User: What surface does this antibody Fv cover on its target, the PTS sugar transporter subunit IIA from a Spirochaetaceae bacterium?

Target: MHQGFFAPGSVVWDLAGRNKYEAIRDTIHGTTTFRSIPGLDLQEFTREVIAREEEQSTGFGRGIAIAHGRTPQVPTSEIALGVSRGGIDFQAFDGRPVHLLFVVASHPDRQIDYLRILSSLATLARSELFRQDLLACLCPEEVERKVSSAFNGVLQRSYAL

Starting design: VH: EVQLQESGPSLVKPSQTLSLTCSVTGDSLSSGIWNWIRKFPGNKLEYMGYIRYSGRTYYNPSLESRISITRDTSKNQYYLQLNSVTTEDTATYFCARKLGPFMLAYWGQGTTLTVSS VL: QAVVTQESALTTSPGETVTLTCRSSTGPGLLLILANWVQEKPDHLFTGLIGGMLDRIPGVPARFSGSLIGDKAALTITGAQTEDEAIYFCALDLGDHIVFGGGTKLTVL

The two are predicted to dock like this:
Amino acid sequence: MHQGFFAPGSVVWDLAGRNKYEAIRDTIHGTTTFRSIPGLDLQEFTREVIAREEEQSTGFGRGIAIAHGRTPQVPTSEIALGVSRGGIDFQAFDGRPVHLLFVVASHPDRQIDYLRILSSLATLARSELFRQDLLACLCPEEVERKVSSAFNGVLQRSYAL
Amino acid sequence: EVQLQESGPSLVKPSQTLSLTCSVTGDSLSSGIWNWIRKFPGNKLEYMGYIRYSGRTYYNPSLESRISITRDTSKNQYYLQLNSVTTEDTATYFCARKLGPFMLAYWGQGTTLTVSS
Amino acid sequence: QAVVTQESALTTSPGETVTLTCRSSTGPGLLLILANWVQEKPDHLFTGLIGGMLDRIPGVPARFSGSLIGDKAALTITGAQTEDEAIYFCALDLGDHIVFGGGTKLTVL
């Protein structure tokens, strides 16, 4: 059974952070996605994601960032979403603010699965209409439903190829 | 504007150690992933490895016993050391910098090394 | 051990549209995020063209575009120019490691 990403509690809407590091921390600590994982040290995981962001921005352009931390403390990959309607500067290569911050945790031994998740997120987030639809949502539950349905569909197709 | 420039010897004898420098201008080594790539005669490119701003490295497994990548942030330079070279290491060596995730954007001009007795 | 396969050579004429392709042994599902296109002009002049999410790297002329066509990544040059005569490498950026294709020599007339 594929458990489906973006279950209830997986979205922070609307991020209040003033910079990309606060946004990352708030997305990790503000979702049950990461808080509910037995044995995950949230402070250590947050430090790892921030350290990777300091080394190179994860702003992909088009209003998207996909921040990532590797940890053996997750048995499978996990994804949370932080939404900022006002945008956060991630120093993305196209100079645009980030409105959709995805934070991914992955096990070091599951690199190919992580890359498929990343590719599926990129496929979704390239659609300006989809990004606008998410930003027009009125509550995090609406965001969760829309992103869950769309993402899990794209992800399933990536495995069939 | 970011610029990368390789420097080092043009000729090295077999069994010696190759040492190359990449000098960076227009940006700081305080962030990013800093790469070494080489091009063999016959237009084959080989990824050699990187050093991150933090000092963390990755090396191509085929080179791991011989390669070292280091940096000096105060000089805004990073370095390639390749031990025990053979004639098969004759190539043009490039430093390169990614621009954002998965964007191999900026390359140096390359420096050609010949390994010959 | 990913293997990247490209055409060895293609010929076009000024003003024509030409498409170069790149296939990965890892299959097509990852090409959107991983495929890069790099141009080498004479005297080892390397320039990144297309990167993650098949976006054009800033400063690259608009005639260069990246896409997915069937099971391949593609580089299309719309309205080729004589200065586009070069070797074009497809590269898969796997995060830590990068795998290069053998390059496509593009001749413009």

Reply: It covers a hydrophobic patch formed by the target's loop residues F60 and F93 and helical residues L115, L118 and A122, with E55, Q56, R62 and R70 providing polar contacts. All structures and binding effects here are computed, not measured. Binder residues carry VH or VL, unprefixed residues are the target's, and numbering is sequential along each chain.

User: Following VH K98D + VL I33H, how does binding compare with the start?

Reply: It is predicted to be far worse. VH K98 in CDR-H3 only grazes Q56, while VL I33 in CDR-L1 rests against F60, L118 and S119. The variant has no reliable pose. Polar histidine may suit that patch poorly, but the charge reversal could also be responsible.

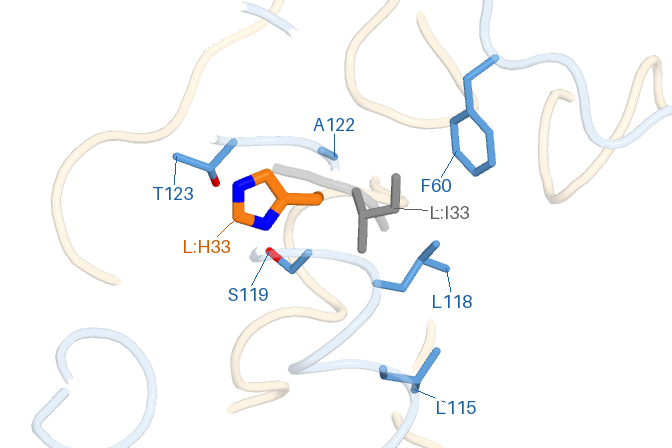
VL I33H overlaid on the earlier pose near F60, L118 and S119, with the old side chain gray, the new one orange and target residues blue. The close-ups each come from a single predicted structure, whose polar contacts are dashed; the text counts only contacts that most of the models share.

User: How is binding affected by VL D55M?

Reply: Negatively, in the prediction. VL D55 in CDR-L2 forms a salt bridge with R62 and touches F93. Methionine keeps the F93 contact but cannot pair with the arginine, which probably explains the decline. VL I33 also loses contact with L118.

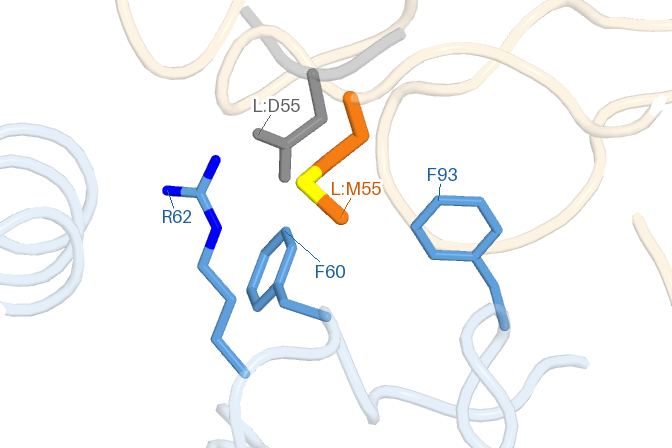
VL D55M beside F60, R62 and F93.

User: Does VL H97Y make a better or a worse binder?

Reply: A better one, as modelled, so it becomes the best design so far. Neither histidine nor tyrosine at this CDR-L3 position touches the target steadily, so the contacts leave the gain unexplained.

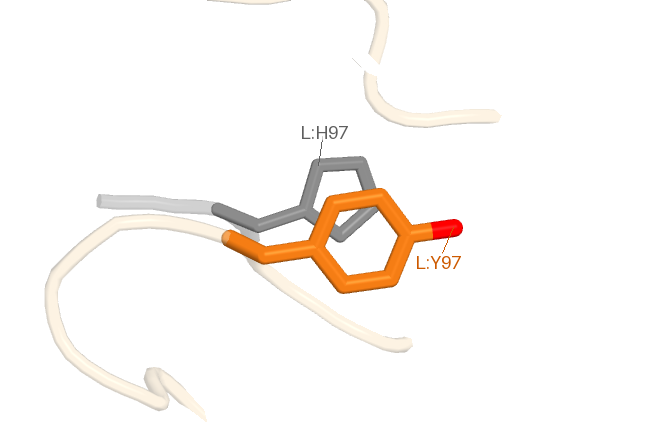
VL H97Y, with no target residue close enough to draw.

User: True or false: against the best design so far, VH S31H + VH F102V changes binding very little.

Reply: False; predicted binding deteriorates sharply. VH S31 in CDR-H1 brushes E54 and E55, while VH F102 in CDR-H3 nestles against F60, L115 and L118. The variant cannot be placed confidently. Valine may be too small for that hydrophobic site, though this round does not separate the replacements.

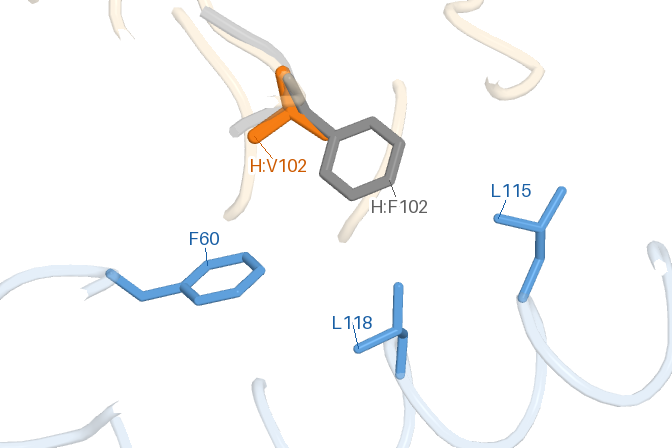
VH F102V overlaid on the earlier pose beside F60, L115 and L118.

User: Categorise VH F102W + VL I33M: affinity-enhancing, reducing or neutral.

Reply: Affinity-reducing, by prediction. VH W102 keeps F60 and L118 but loses L115. VL M33 meets A122 where isoleucine meets F60 and S119, and VL D55 loses F93. Both replacements remain hydrophobic, which suggests that shape matters here too.

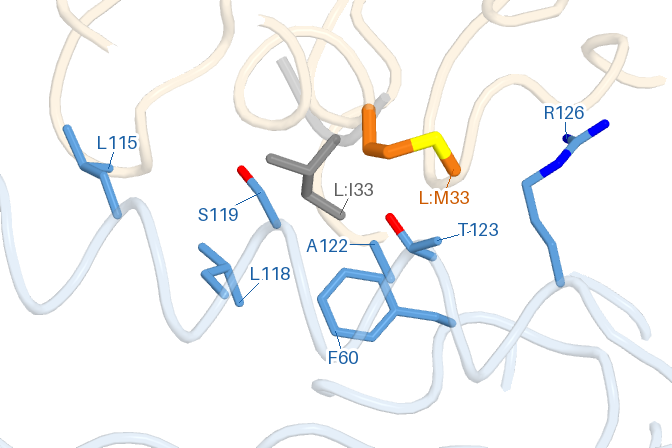
VL I33M near F60, S119 and A122.

User: How does VL L32A + VL L54G compare with the best design so far?

Reply: It is expected to bind worse. VL L32 in CDR-L1 lies along A122, T123 and R126; alanine offers only a backbone hydrogen bond to R126. VL position 54 in CDR-L2 skims R126 either way, and VL L34 loses L115. Reduced packing on the helix is a plausible cause, although glycine might also loosen its loop.

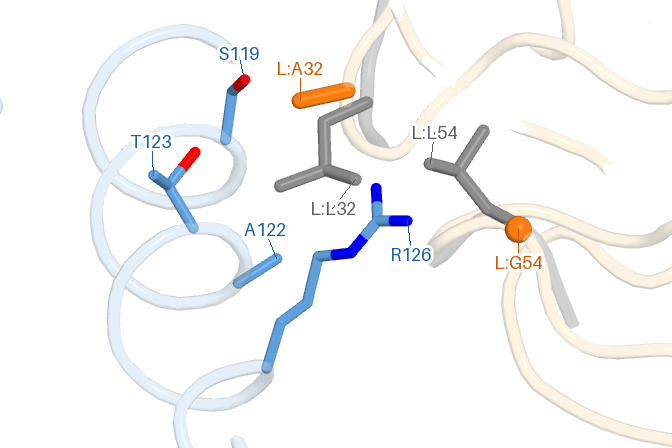
VL L32A + VL L54G near A122, T123 and R126.

User: What does VH S31I + VH F102V do to binding?

Reply: It greatly weakens predicted binding. No dependable pose shows what becomes of the light VH S31 contacts or the VH F102 packing against F60, L115 and L118. Valine is common to this round and the VH S31H pairing, pointing toward loss of the ring, but both also replace the serine.

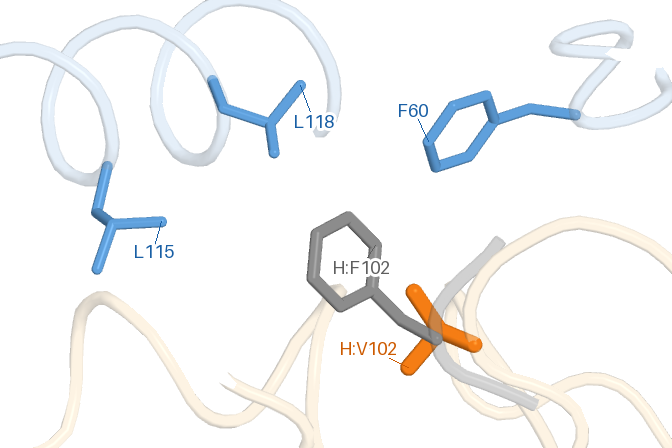
VH F102V beside F60, L115 and L118.

User: Is the binder better or worse with VH S54Y + VH M103I?

Reply: Far worse, the prediction says. VH S54 in CDR-H2 hydrogen-bonds to E55, and VH M103 in CDR-H3 leans on F93. The new pose is uncertain. Tyrosine may be too long to preserve that bond, or branched isoleucine may fit less well than flexible methionine.

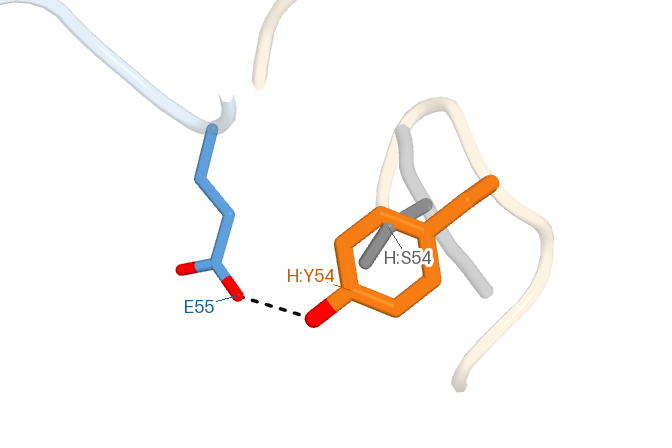
VH S54Y beside E55.

User: True or false: VH S31N + VL L30Y leaves binding about the same.

Reply: False; computed binding declines. VH N31 grazes only E55, where serine also reaches E54. In CDR-L1, VL Y30 contacts L115 and R116 just as leucine does, and VL M53 gains a backbone hydrogen bond to R126. These contacts do not account for the loss.

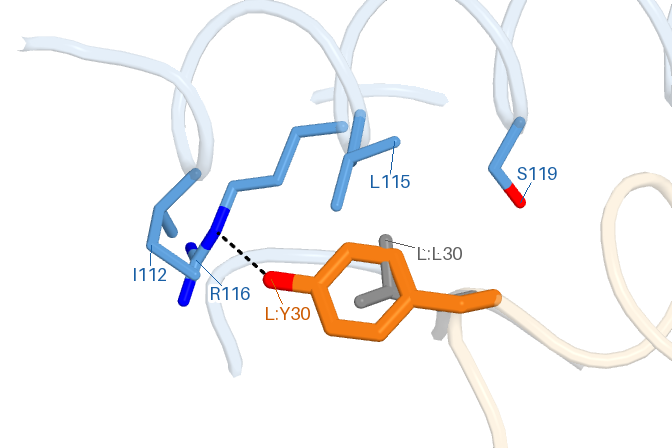
VL L30Y near L115 and R116.

User: Is VH P101L affinity-enhancing, reducing or neutral?

Reply: Strongly affinity-reducing, as modelled. Both proline and leucine at this CDR-H3 position touch T58 and F60, but with leucine the neighbouring VH F102 loses F60. Proline restricts the backbone, so it may hold the loop in a shape that seats that ring.

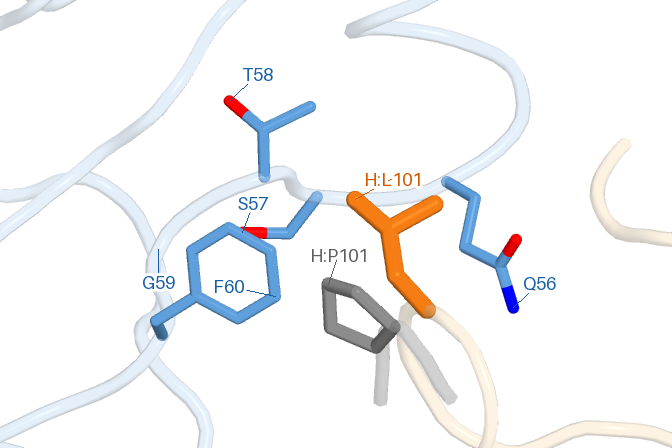
VH P101L against T58, G59 and F60.

User: After VH I33A, how does binding compare with the best design so far?

Reply: It is predicted to be much weaker. VH I33 in CDR-H1 rests on Q56, whereas alanine makes no lasting target contact. The larger side chain probably supplies the necessary reach and may also support nearby loops.

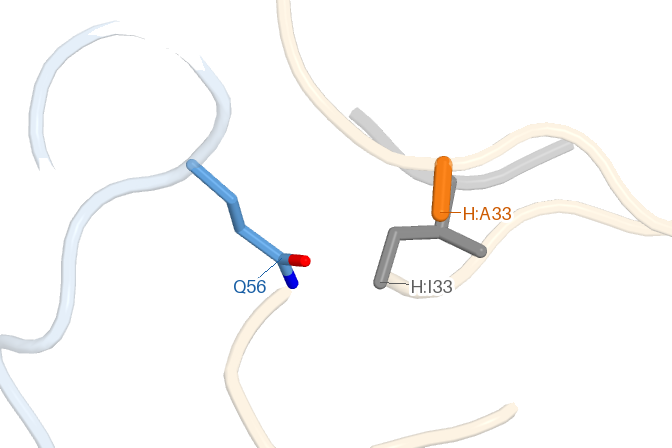
VH I33A beside Q56.

User: How does binding respond to VL L30R + VL D96L?

Reply: Very negatively, by prediction. VL L30 lies against L115 and R116, and VL D96 in CDR-L3 forms a salt bridge with R70. The variant has no trustworthy pose. Arginine could repel R116, and leucine cannot pair with R70; either could contribute.

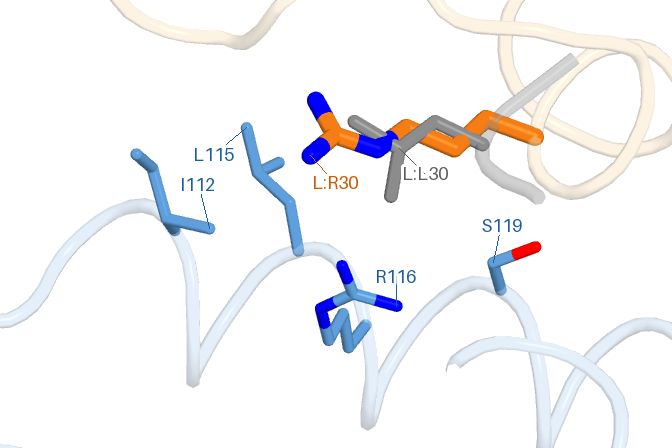
VL L30R near L115 and R116.

User: Would VH L29R + VL G95T give a better or a worse binder?

Reply: A far better one in the model, and both replacements carry forward. Neither original residue contacts the target steadily. VL T95 in CDR-L3 hydrogen-bonds to Q111, while VH R29 in CDR-H1 just reaches Q91. VH P101 gains G59, and VL M53 gains R62 and I64. Meanwhile VL I33 loses F60, VL L34 loses L115, and VL L94 loses its backbone bond to Q111. The threonine bond may help, but the gain belongs to the pair.

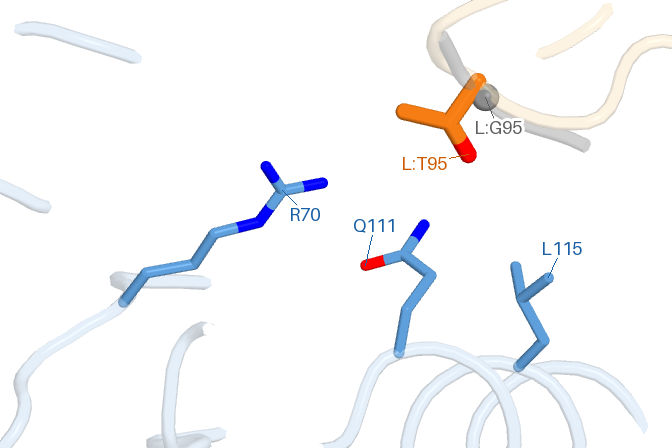
VL G95T near R70, Q111 and L115.

User: True or false: VH G32R + VL G29V makes little difference.

Reply: False; predicted binding improves, making this the best design so far. VH R32 in CDR-H1 keeps glycine's backbone hydrogen bond with E55 and adds packing there. VL V29 in CDR-L1 likewise keeps the backbone bond to S119 and reaches S158 and L161. VH R56 gains a salt bridge with E48, VL L34 regains L115, and VH S31 shifts from E55 to Q56. Both side chains add contact without sacrificing those backbone bonds, which may explain the gain.

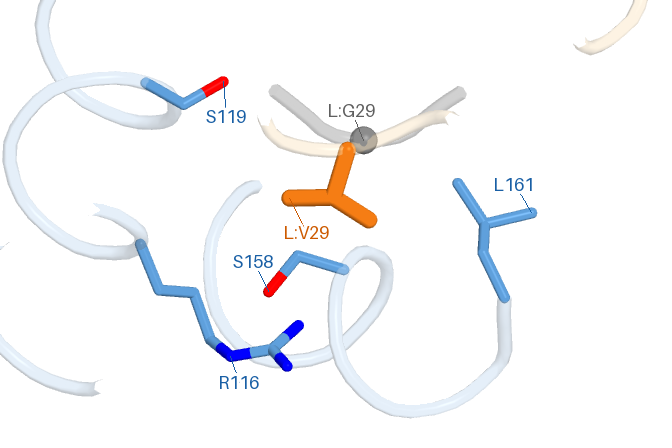
VL G29V near S119, S158 and L161.

User: How would you categorise VH R29W + VL L34K for affinity?

Reply: As sharply reducing, in the prediction. VH R29 now has no stable target contact, while VL L34 in CDR-L1 touches L115. The variant's placement is unresolved. Burying lysine beside that leucine could be costly, though tryptophan might also disturb CDR-H1.

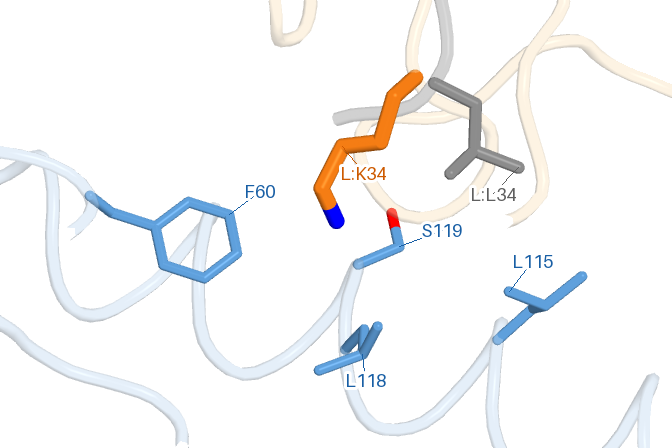
VL L34K overlaid on the earlier pose near F60, L115 and L118.

User: Which design is best overall?

Reply: The one carrying VH L29R + VH G32R + VL G29V + VL G95T + VL H97Y. It is predicted to bind far better than the start, with a confidently modelled interface.

Final design: VH: EVQLQESGPSLVKPSQTLSLTCSVTGDSRSSRIWNWIRKFPGNKLEYMGYIRYSGRTYYNPSLESRISITRDTSKNQYYLQLNSVTTEDTATYFCARKLGPFMLAYWGQGTTLTVSS VL: QAVVTQESALTTSPGETVTLTCRSSTGPVLLLILANWVQEKPDHLFTGLIGGMLDRIPGVPARFSGSLIGDKAALTITGAQTEDEAIYFCALDLTDYIVFGGGTKLTVL

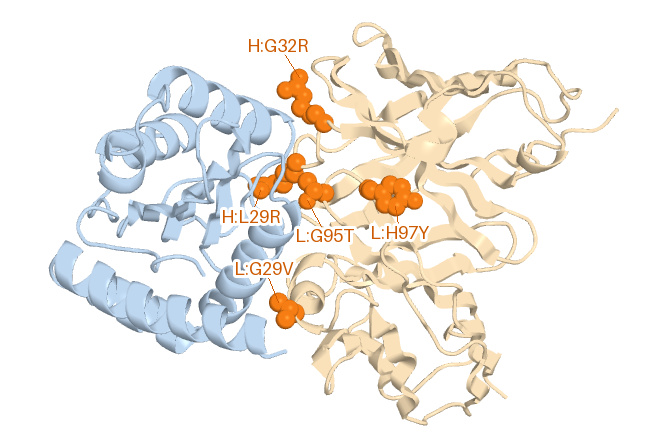
The final complex, with the target pale blue, the binder pale orange and side chains that differ from the start as orange spheres.

User: What does this target want from a binder?

Reply: The predictions favor closely fitting hydrophobic side chains: VH P101 and VH F102 over F60, VH L99 and VH M103 against F93, and VL L30, VL L32, VL I33 and VL L34 along the helix from L115 to R126. Around these, they favor acidic VL D55 and VL D96 facing R62 and R70, with basic VH R52 and small, polar VH S54 engaging E55.

They also favor VH R32 with VL V29, which extend the packing, VH R29 with VL T95, and VL Y97, although the last three are not among the final design's main contacts. Single replacements argue against losing the charge of VL D55, the proline of VH P101 or the bulk of VH I33. Paired ones suggest, less firmly, avoiding a resized VH F102, a shortened VL L32, or positive charges beside L115 and R116.